# Tuning a helical minibinder against an Artemisia annua protein

The target is a sequence from Artemisia annua annotated as an RNA-directed DNA polymerase (reverse transcriptase zinc-binding domain protein), and may be one domain of that protein.

Target sequence: MLSIRDMIKGHVIYEIGSGDRISMWYDKWNQHGPLCDIISKRARYEARLDDNLKVSEMIVNRKWVWPDGWEDRFPVLKDLGVPDLTNKEDKVMWLTNNSQTVMFSTKQAWSDLRDVWPSVVWKNVVWFK

Starting binder, 63 residues: SLSSSEKLSLAMKIFEIFEAIIDAIEEFEKENPGASSEELKAIEESLNSSFLSFLLAIVKVLD

Backbone model:
């Protein structure tokens, strides 16, 4: 079921600066979406990776430092380019319905959500009586 | 962990806030025709930034 959380979160994307404030797992910073949807919490725990790990902490010498075997277990990681980390602040951006990454504006977000928002409310009423 | 009724109420409240923010920005522009583009942009950016923070907080609470 599509929830308010999932609908908003699907439009929130991060533009990487330093990578120090972006969750490796829970924030959408790549085209595959949040990595938690692909890599289970158990897999991360077994690899001794912090639940609060930041993107920059997985990059050493401009390369990903994946646990052994992860590229075979999770093939999408092979496609994942290493971002160029800078001294700039990480930015929260909005991914439009047209797949454009823009600065958040209430008008743009409303335009992207308004047609779907009533449908989400309707489904919640019907499905939950 | 919200009930179905509470989730519906929250969704409608967020909907109303979207409309209120948009109306506030438009009303400010209408009431301040002499305002510089820098002043208008600062107000708009402040409202947008605050609302974005609110939405992100909602996402976390509903997690």
């Amino acid at each position: 079921m599509l929830s308010i959380r999932d609908m908003i979160k699907g439009h929130v994307i991060y533009e990487i600066g330093s990578g120090d404030r972006i969750s490796m797992w829970y924030d959408k910073w790549n085209q595959h979406g949040p990595l938690c949807d692909i890599i289970s919490k158990r897999a991360r725990y077994e690899a001794r990776l912090d639940d609060n790990l930041k993107v920059s902490e997985m990059i050493v010498n401009r390369k990903w430092v994946w646990p052994d075997g992860w590229e075979d277990r999770f093939p999408v990681l092979k496609d994942l380019g290493v971002p160029d980390l800078t001294n700039k602040e990480d930015k929260v951006m909005w991914l439009t319905n047209n797949s454009q990454t823009v600065m958040f504006s209430t008008k743009q977000a409303w335009s992207d959500l308004r047609d779907v928002w009533p449908s989400v409310v309707w489904k919640n009423v019907v499905w939950f009586k | 962990s919200l009930s179905s009724s509470e989730k519906l109420s929250l969704a409608m409240k967020i909907f109303e806030i979207f409309e209120a923010i948009i109306d506030a920005i438009e009303e400010f522009e209408k009431e301040n025709p002499g305002a510089s583009s820098e002043e208008l942009k600062a107000i708009e950016e402040s409202l947008n930034s605050s609302f974005l923070s609110f939405l992100l907080a909602i996402v976390k609470v509903l997690d």

The site combines a helix near the target's N-terminus (Ile4, Arg5, Ile8, Lys9), strand residues Val12 and Val92, and a loop and helix running from Phe104 toward Trp117. The binder lays two helices across it. Nobody has measured binding here, so every structure and outcome comes from a prediction model. Each candidate is built on, and compared with, the best design so far, called the baseline.

## 1. Leu52Thr

Predicted binding after Leu52Thr is much reduced. Leu52, on the binder's second helix, rests against the target's Val92 and Phe104, whereas the threonine version has no reliable docked structure. A shorter, partly polar side chain probably cannot cover that greasy patch.

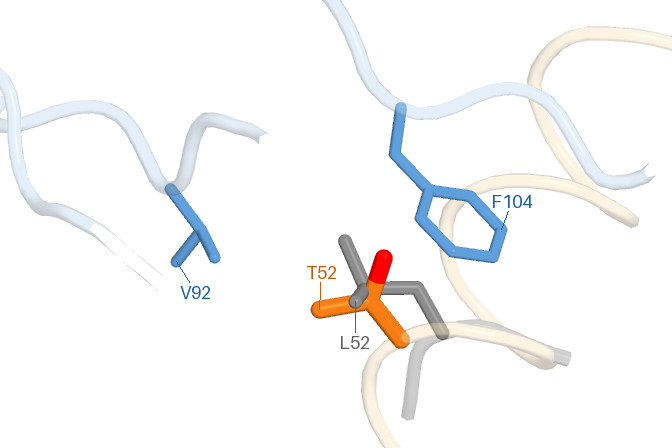
Leu52Thr overlaid on the earlier pose near target Val92 and Phe104, with the old side chain gray, the new one orange and target residues blue. Throughout, dashed lines are the polar contacts of just the one model drawn; the text counts only contacts that most of the models share.

## 2. Leu52Lys

Carrying Leu52Lys, the binder is expected to attach far less firmly. Again the model cannot settle on a pose. Lysine has the length to reach the target's Val92 and Phe104 but brings a charge, so both substitutions suggest this spot wants a fully nonpolar side chain.

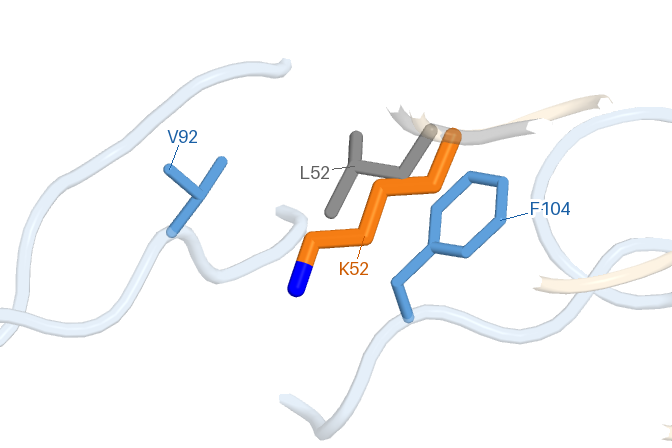
Leu52Lys beside target Val92 and Phe104.

## 3. Leu56Trp

With Leu56Trp in place, the binder falls far below the baseline in predicted binding. Leu56, one turn along, touches the target's Val12 and Val92. Tryptophan yields no dependable complex, plausibly because its rigid double ring is too large for the space.

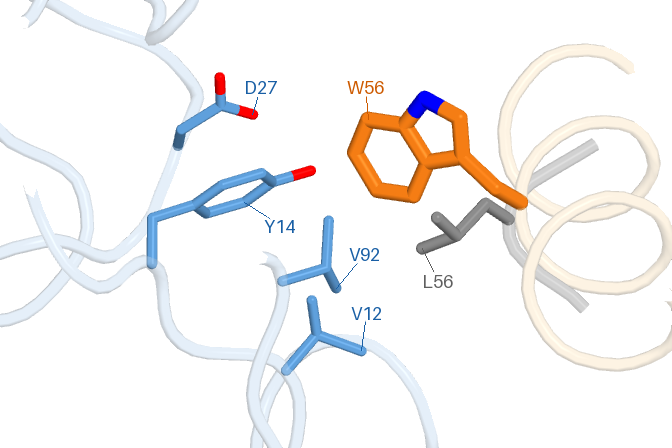
Leu56Trp overlaid on the earlier pose, with target Val12, Tyr14, Asp27 and Val92.

## 4. Leu62Gln

Leu62Gln is predicted to favor binding. Near the binder's C-terminus, Leu62 leans on the target's Ile4 and Arg5, while glutamine only grazes Arg5 and Tyr26. Elsewhere, binder Ile14 picks up Ile4, and binder Ile58 gains packing and a backbone hydrogen bond with Arg5, although Ala11 loses its backbone bond to target Trp117. The benefit may come from the neighbors settling differently. Gln62 joins the baseline.

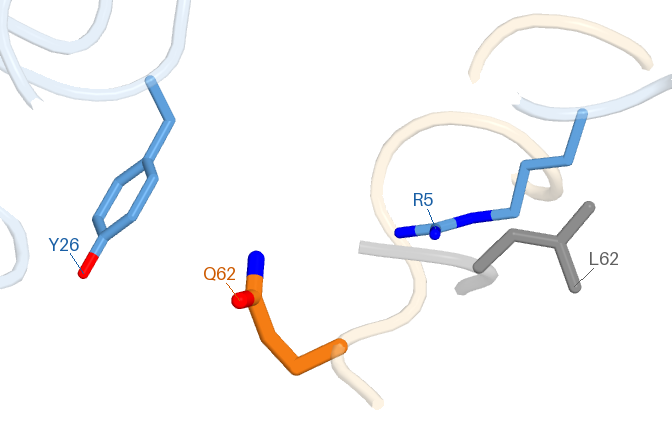
Leu62Gln near target Arg5 and Tyr26, with the old binder overlaid on the new pose.

## 5. Phe51Tyr

The computed verdict on Phe51Tyr is reduced binding. On the second helix, Phe51 contacts the target's Phe104 and Thr106, and tyrosine keeps only Thr106. The added hydroxyl may be awkward to accommodate, nudging the ring away from its aromatic partner.

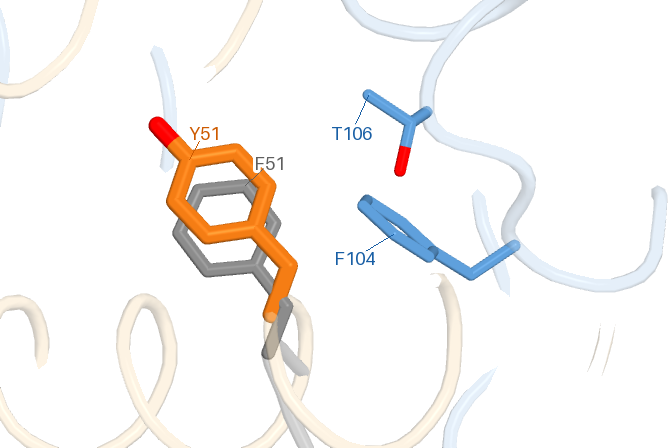
Phe51Tyr with target Phe104 and Thr106.

## 6. Asn48Met

Modelled binding deteriorates sharply with Asn48Met. Binder Asn48 sits against the target's Phe104 and Ser105 and hydrogen bonds to both the backbone and side chain of Thr106. Methionine cannot reproduce those bonds, which likely explains why no convincing pose emerges.

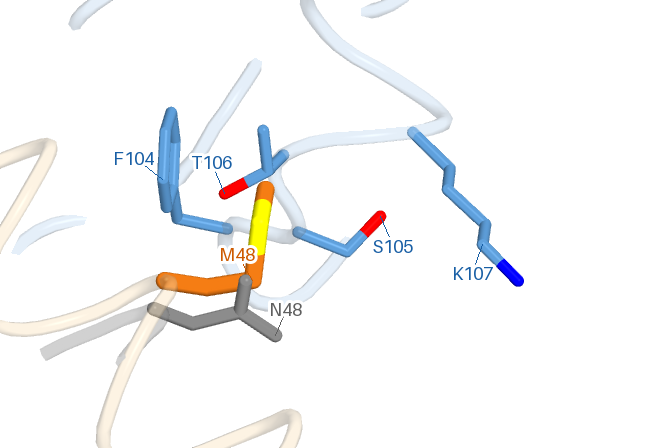
Asn48Met overlaid on the earlier pose, with target Phe104, Ser105, Thr106 and Lys107.

## 7. Ile22Glu

After Ile22Glu, predicted binding drops steeply. Ile22, on the first helix, nestles against the target's Thr106, Lys107 and Trp110, but glutamate merely brushes Lys107. Binder Glu19 also loses Trp110, and Phe51 loses Phe104. An opposite charge near the lysine seems a poor trade for nonpolar packing.

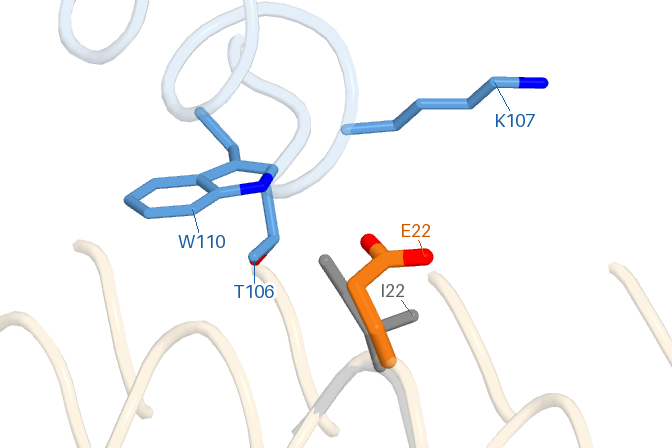
Ile22Glu with target Thr106, Lys107 and Trp110.

## 8. Val59Trp

A binder carrying Val59Trp is predicted to hold on far more weakly. Late in the second helix, Val59 fits against the target's Ile8 and Lys9 and makes a backbone hydrogen bond with Arg5. The tryptophan version cannot be placed with confidence, suggesting that the helices sit too close here for such bulk.

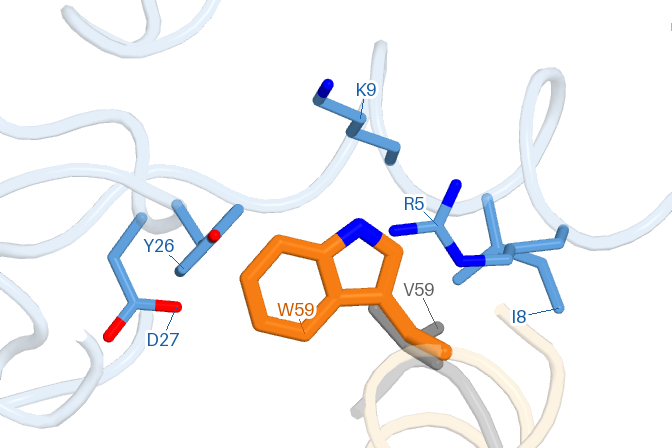
Val59Trp with target Arg5, Ile8, Lys9, Tyr26 and Asp27.

## 9. Asp63Gln

With Asp63Gln, the binder roughly matches the baseline in the prediction. The terminal Asp63 forms a salt bridge with target Arg5. Glutamine makes no lasting contact, while binder Lys7 gains one with target Ser3. A salt bridge at a chain end may be worth little, since water competes for both charges. Asp63 stays.

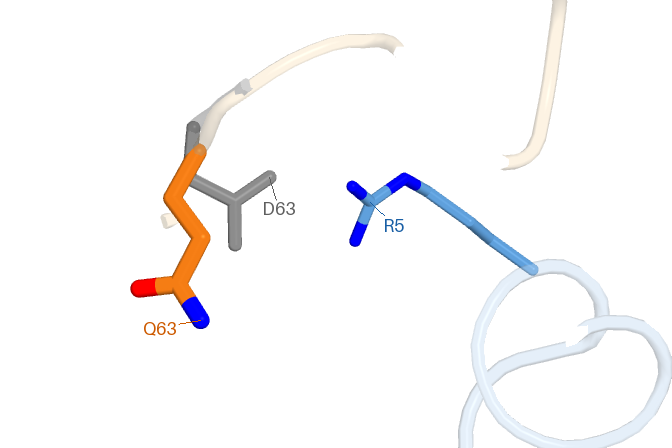
Asp63Gln near target Arg5.

## 10. Ile22Tyr

Ile22Tyr is computed to be unfavorable for binding. Tyrosine retains the target's Thr106 and Lys107 but loses Trp110, and the pose shifts. Binder Leu55 and Ile58 gain target Trp94 and Ile8 respectively, while Ala11 and Ile14 lose Ile4 and Leu8 loses Val125. Both replacements at position 22 give up Trp110, so isoleucine's fit against that ring probably matters.

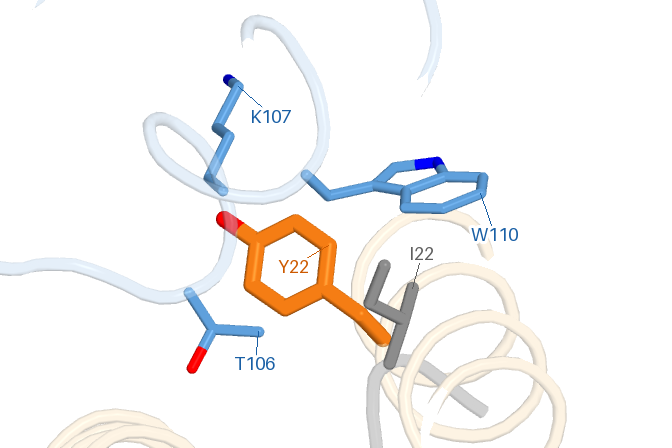
Ile22Tyr with target Thr106, Lys107 and Trp110.

## 11. Leu47Tyr

The model's verdict on Leu47Tyr is improved binding. Neither residue at this second-helix position touches the target consistently, and the only interface change is that binder Leu55 loses target Ile8. The contacts do not explain the gain. Tyr47 is carried forward.

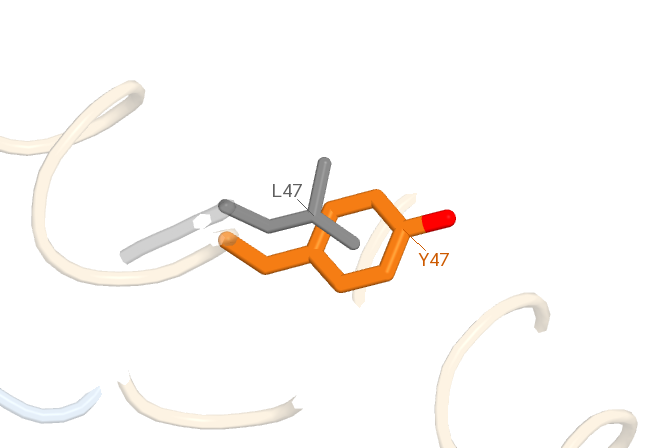
Leu47Tyr, with no target residue close enough to draw.

## 12. Phe15Lys

Predicted binding improves over the baseline with Phe15Lys. Phe15, on the first helix, touches the target's Ile4, Trp110, Trp117 and Trp122, and lysine keeps just Trp110. Binder Ala11 trades its packing on Trp117 for a backbone hydrogen bond to it and contact with Pro118, and Met12 reaches target Val120. Binder Leu10 and Ile14 lose Ile4.

A flexible lysine can lie along a tryptophan ring with its charge in water, and may leave the neighboring target loop room to meet the helix. Lys15 enters the baseline.

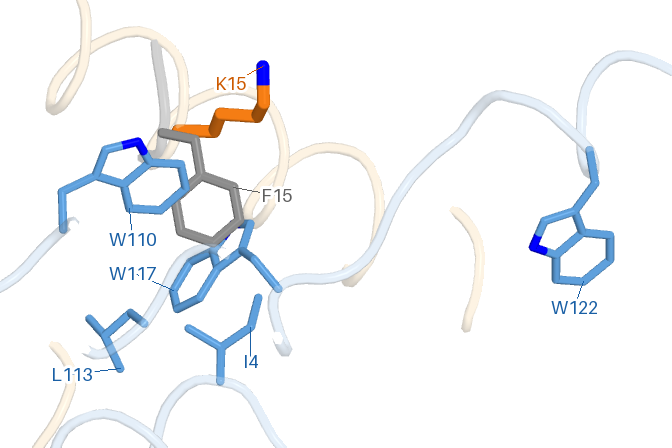
Phe15Lys with target Ile4, Trp110, Leu113, Trp117 and Trp122.

## 13. Ile58Phe

Binding after Ile58Phe is essentially unchanged in the model. Ile58, near the end of the second helix, touches target Arg5. Phenylalanine adds Ile4, Ile8 and a backbone hydrogen bond to Arg5. Binder Ala11 and Phe51 regain packing on Trp117 and Phe104 respectively, while Leu55's intermittent contact with Ile8 drops out. The wider footprint brings no clear gain, so Ile58 remains.

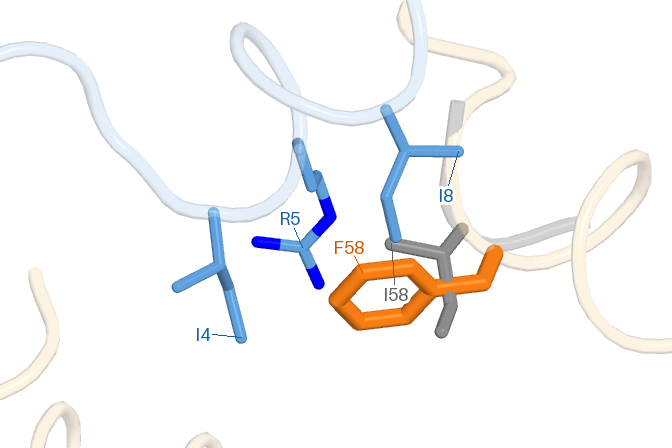
Ile58Phe with target Ile4, Arg5 and Ile8.

## 14. Asn48Asp

Carrying Asn48Asp, the binder is expected to attach about as firmly as before. Aspartate preserves the packing on target Phe104 and Ser105 and the hydrogen bonds to Thr106. Set beside methionine, this suggests that a short hydrogen bond acceptor is what counts, charged or not. The baseline keeps Asn48.

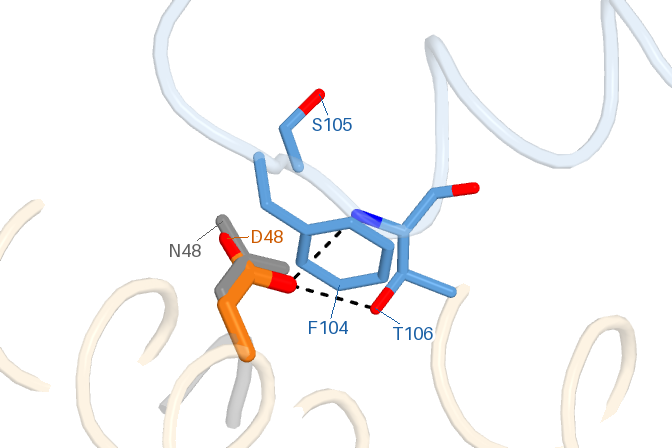
Asn48Asp with target Phe104, Ser105 and Thr106.

## 15. Ile21Tyr

With Ile21Tyr in place, predicted binding lags far behind the baseline. Ile21, on the first helix, touches target Thr106. Tyrosine adds Lys107, and binder Glu44 gains a hydrogen bond to Ser105 and contact with Thr106 and Lys107. However, binder Ala11 loses Ile4, Pro118 and its bond to Trp117. Extra bulk at one end of the helix may pry the other end loose.

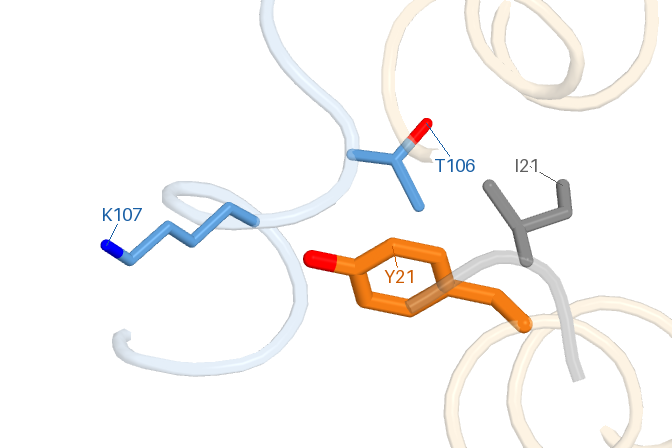
Ile21Tyr with target Thr106 and Lys107.

## 16. Leu55Phe

Leu55Phe is strongly unfavorable for modelled binding. Leu55, on the second helix, lies against the target's Ile8 and Phe104. Phenylalanine keeps both and also reaches Trp94 and Leu113. The contacts alone do not account for the drop, though the ring could be crowding the space.

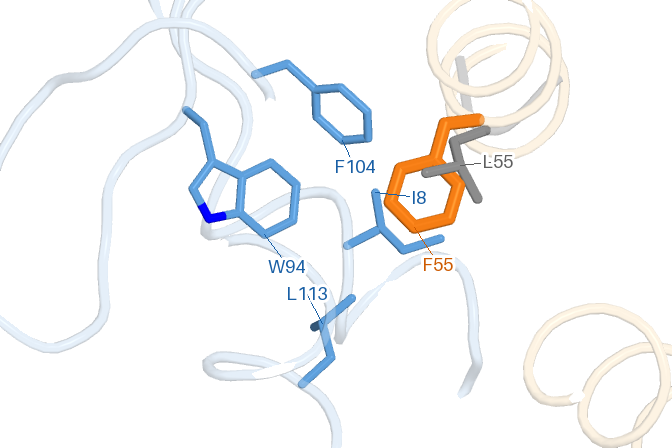
Leu55Phe with target Ile8, Trp94, Phe104 and Leu113.

## 17. Leu55His

The predicted verdict on Leu55His is greatly reduced binding. No trustworthy pose remains to replace leucine's packing on target Ile8 and Phe104. Histidine is polar, but nonpolar phenylalanine also fares badly, so this position probably needs leucine's shape as well as its greasiness.

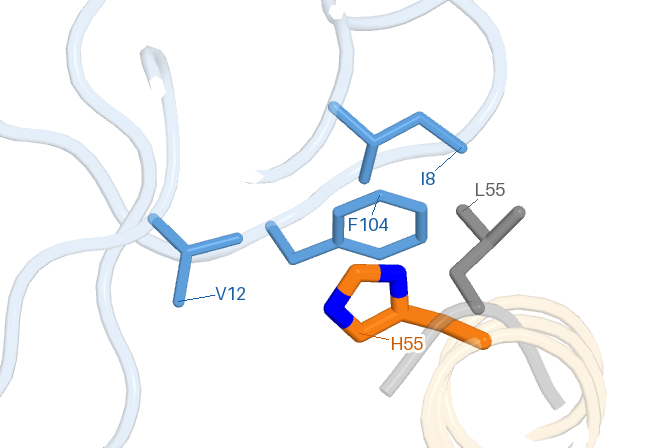
Leu55His overlaid on the earlier pose, with target Ile8, Val12 and Phe104.

## 18. Lys15Ile

Computed binding falls well below the baseline with Lys15Ile. Isoleucine still touches target Trp110, but the pose moves. Binder Phe51 gains Phe104, while Ala11 loses Pro118 and its bond to Trp117, and Met12 loses Val120. These loop contacts arrived with lysine, supporting the idea that its flexibility or polar tip suits the spot better than a stiffer hydrophobic group.

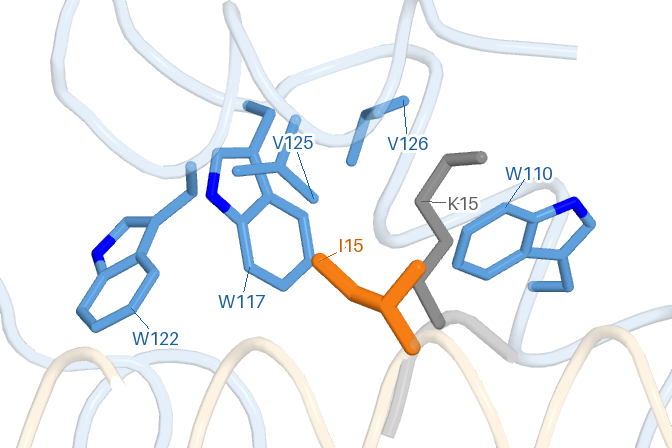
Lys15Ile with target Trp110, Trp117, Trp122, Val125 and Val126.

## 19. Phe18His

Predicted binding after Phe18His is far weaker. Phe18, on the first helix, sits among the target's Thr106, Ala109, Trp110 and Leu113. With histidine, the model finds no credible complex. A smaller, polar ring presumably fills this largely hydrophobic hollow poorly.

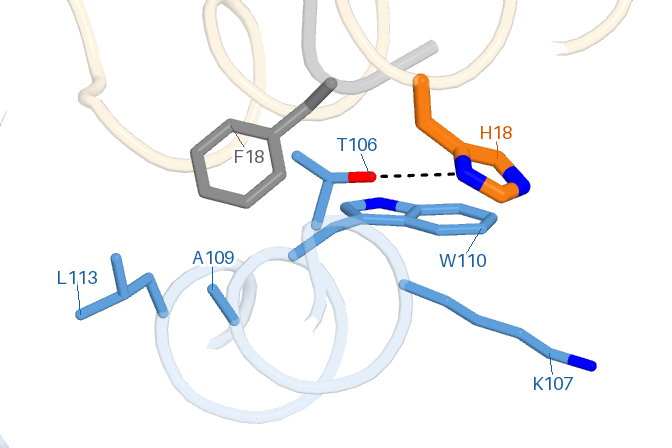
Phe18His with target Thr106, Lys107, Ala109, Trp110 and Leu113.

## The resulting design

The best design is Phe15Lys + Leu47Tyr + Leu62Gln. It is predicted to bind far better than the starting binder, and its interface is modelled with confidence.

Final sequence: SLSSSEKLSLAMKIKEIFEAIIDAIEEFEKENPGASSEELKAIEESYNSSFLSFLLAIVKVQD

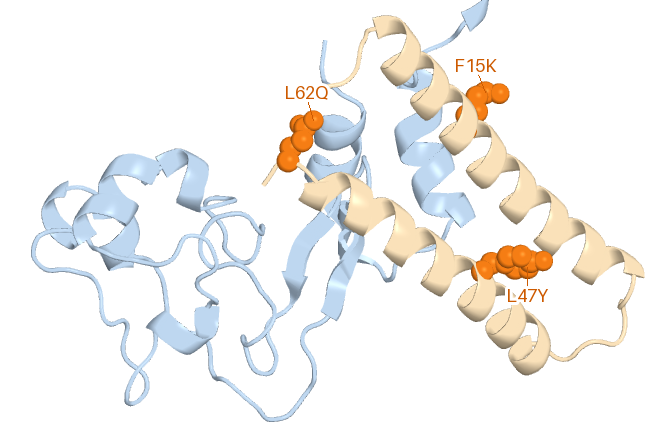
The whole final complex, with the target pale blue, the binder pale orange and side chains that differ from the start as orange spheres.

## What this target wants from a binder

The predictions favor a closely fitted nonpolar core. On the binder's first helix, that means Phe18 against the target's Thr106 to Leu113 stretch, with Ile21 and Ile22 beside Thr106 and Ile22 also reaching Trp110. On the second, it means Phe51 on Thr106, and Leu52, Leu55, Leu56 and Val59 covering the surface formed by target Phe104, Val92, Val12 and Ile8. Binder position 48 needs a short acceptor, asparagine or aspartate, for target Thr106.

Around that core, the model prefers lysine at binder position 15, alongside contacts from Ala11 and Met12 to the target's Trp117 to Val120 loop. It also favors glutamine at 62 and, for unclear reasons, tyrosine at 47. Positions 58 and 63 each tolerate the substitution tried.

The predictions argue against polar or charged groups at 18, 22, 52 and 55, and against larger aromatic rings at 21, 22, 51, 55, 56 and 59. On this surface, a side chain that touches more of the target does not necessarily improve predicted binding.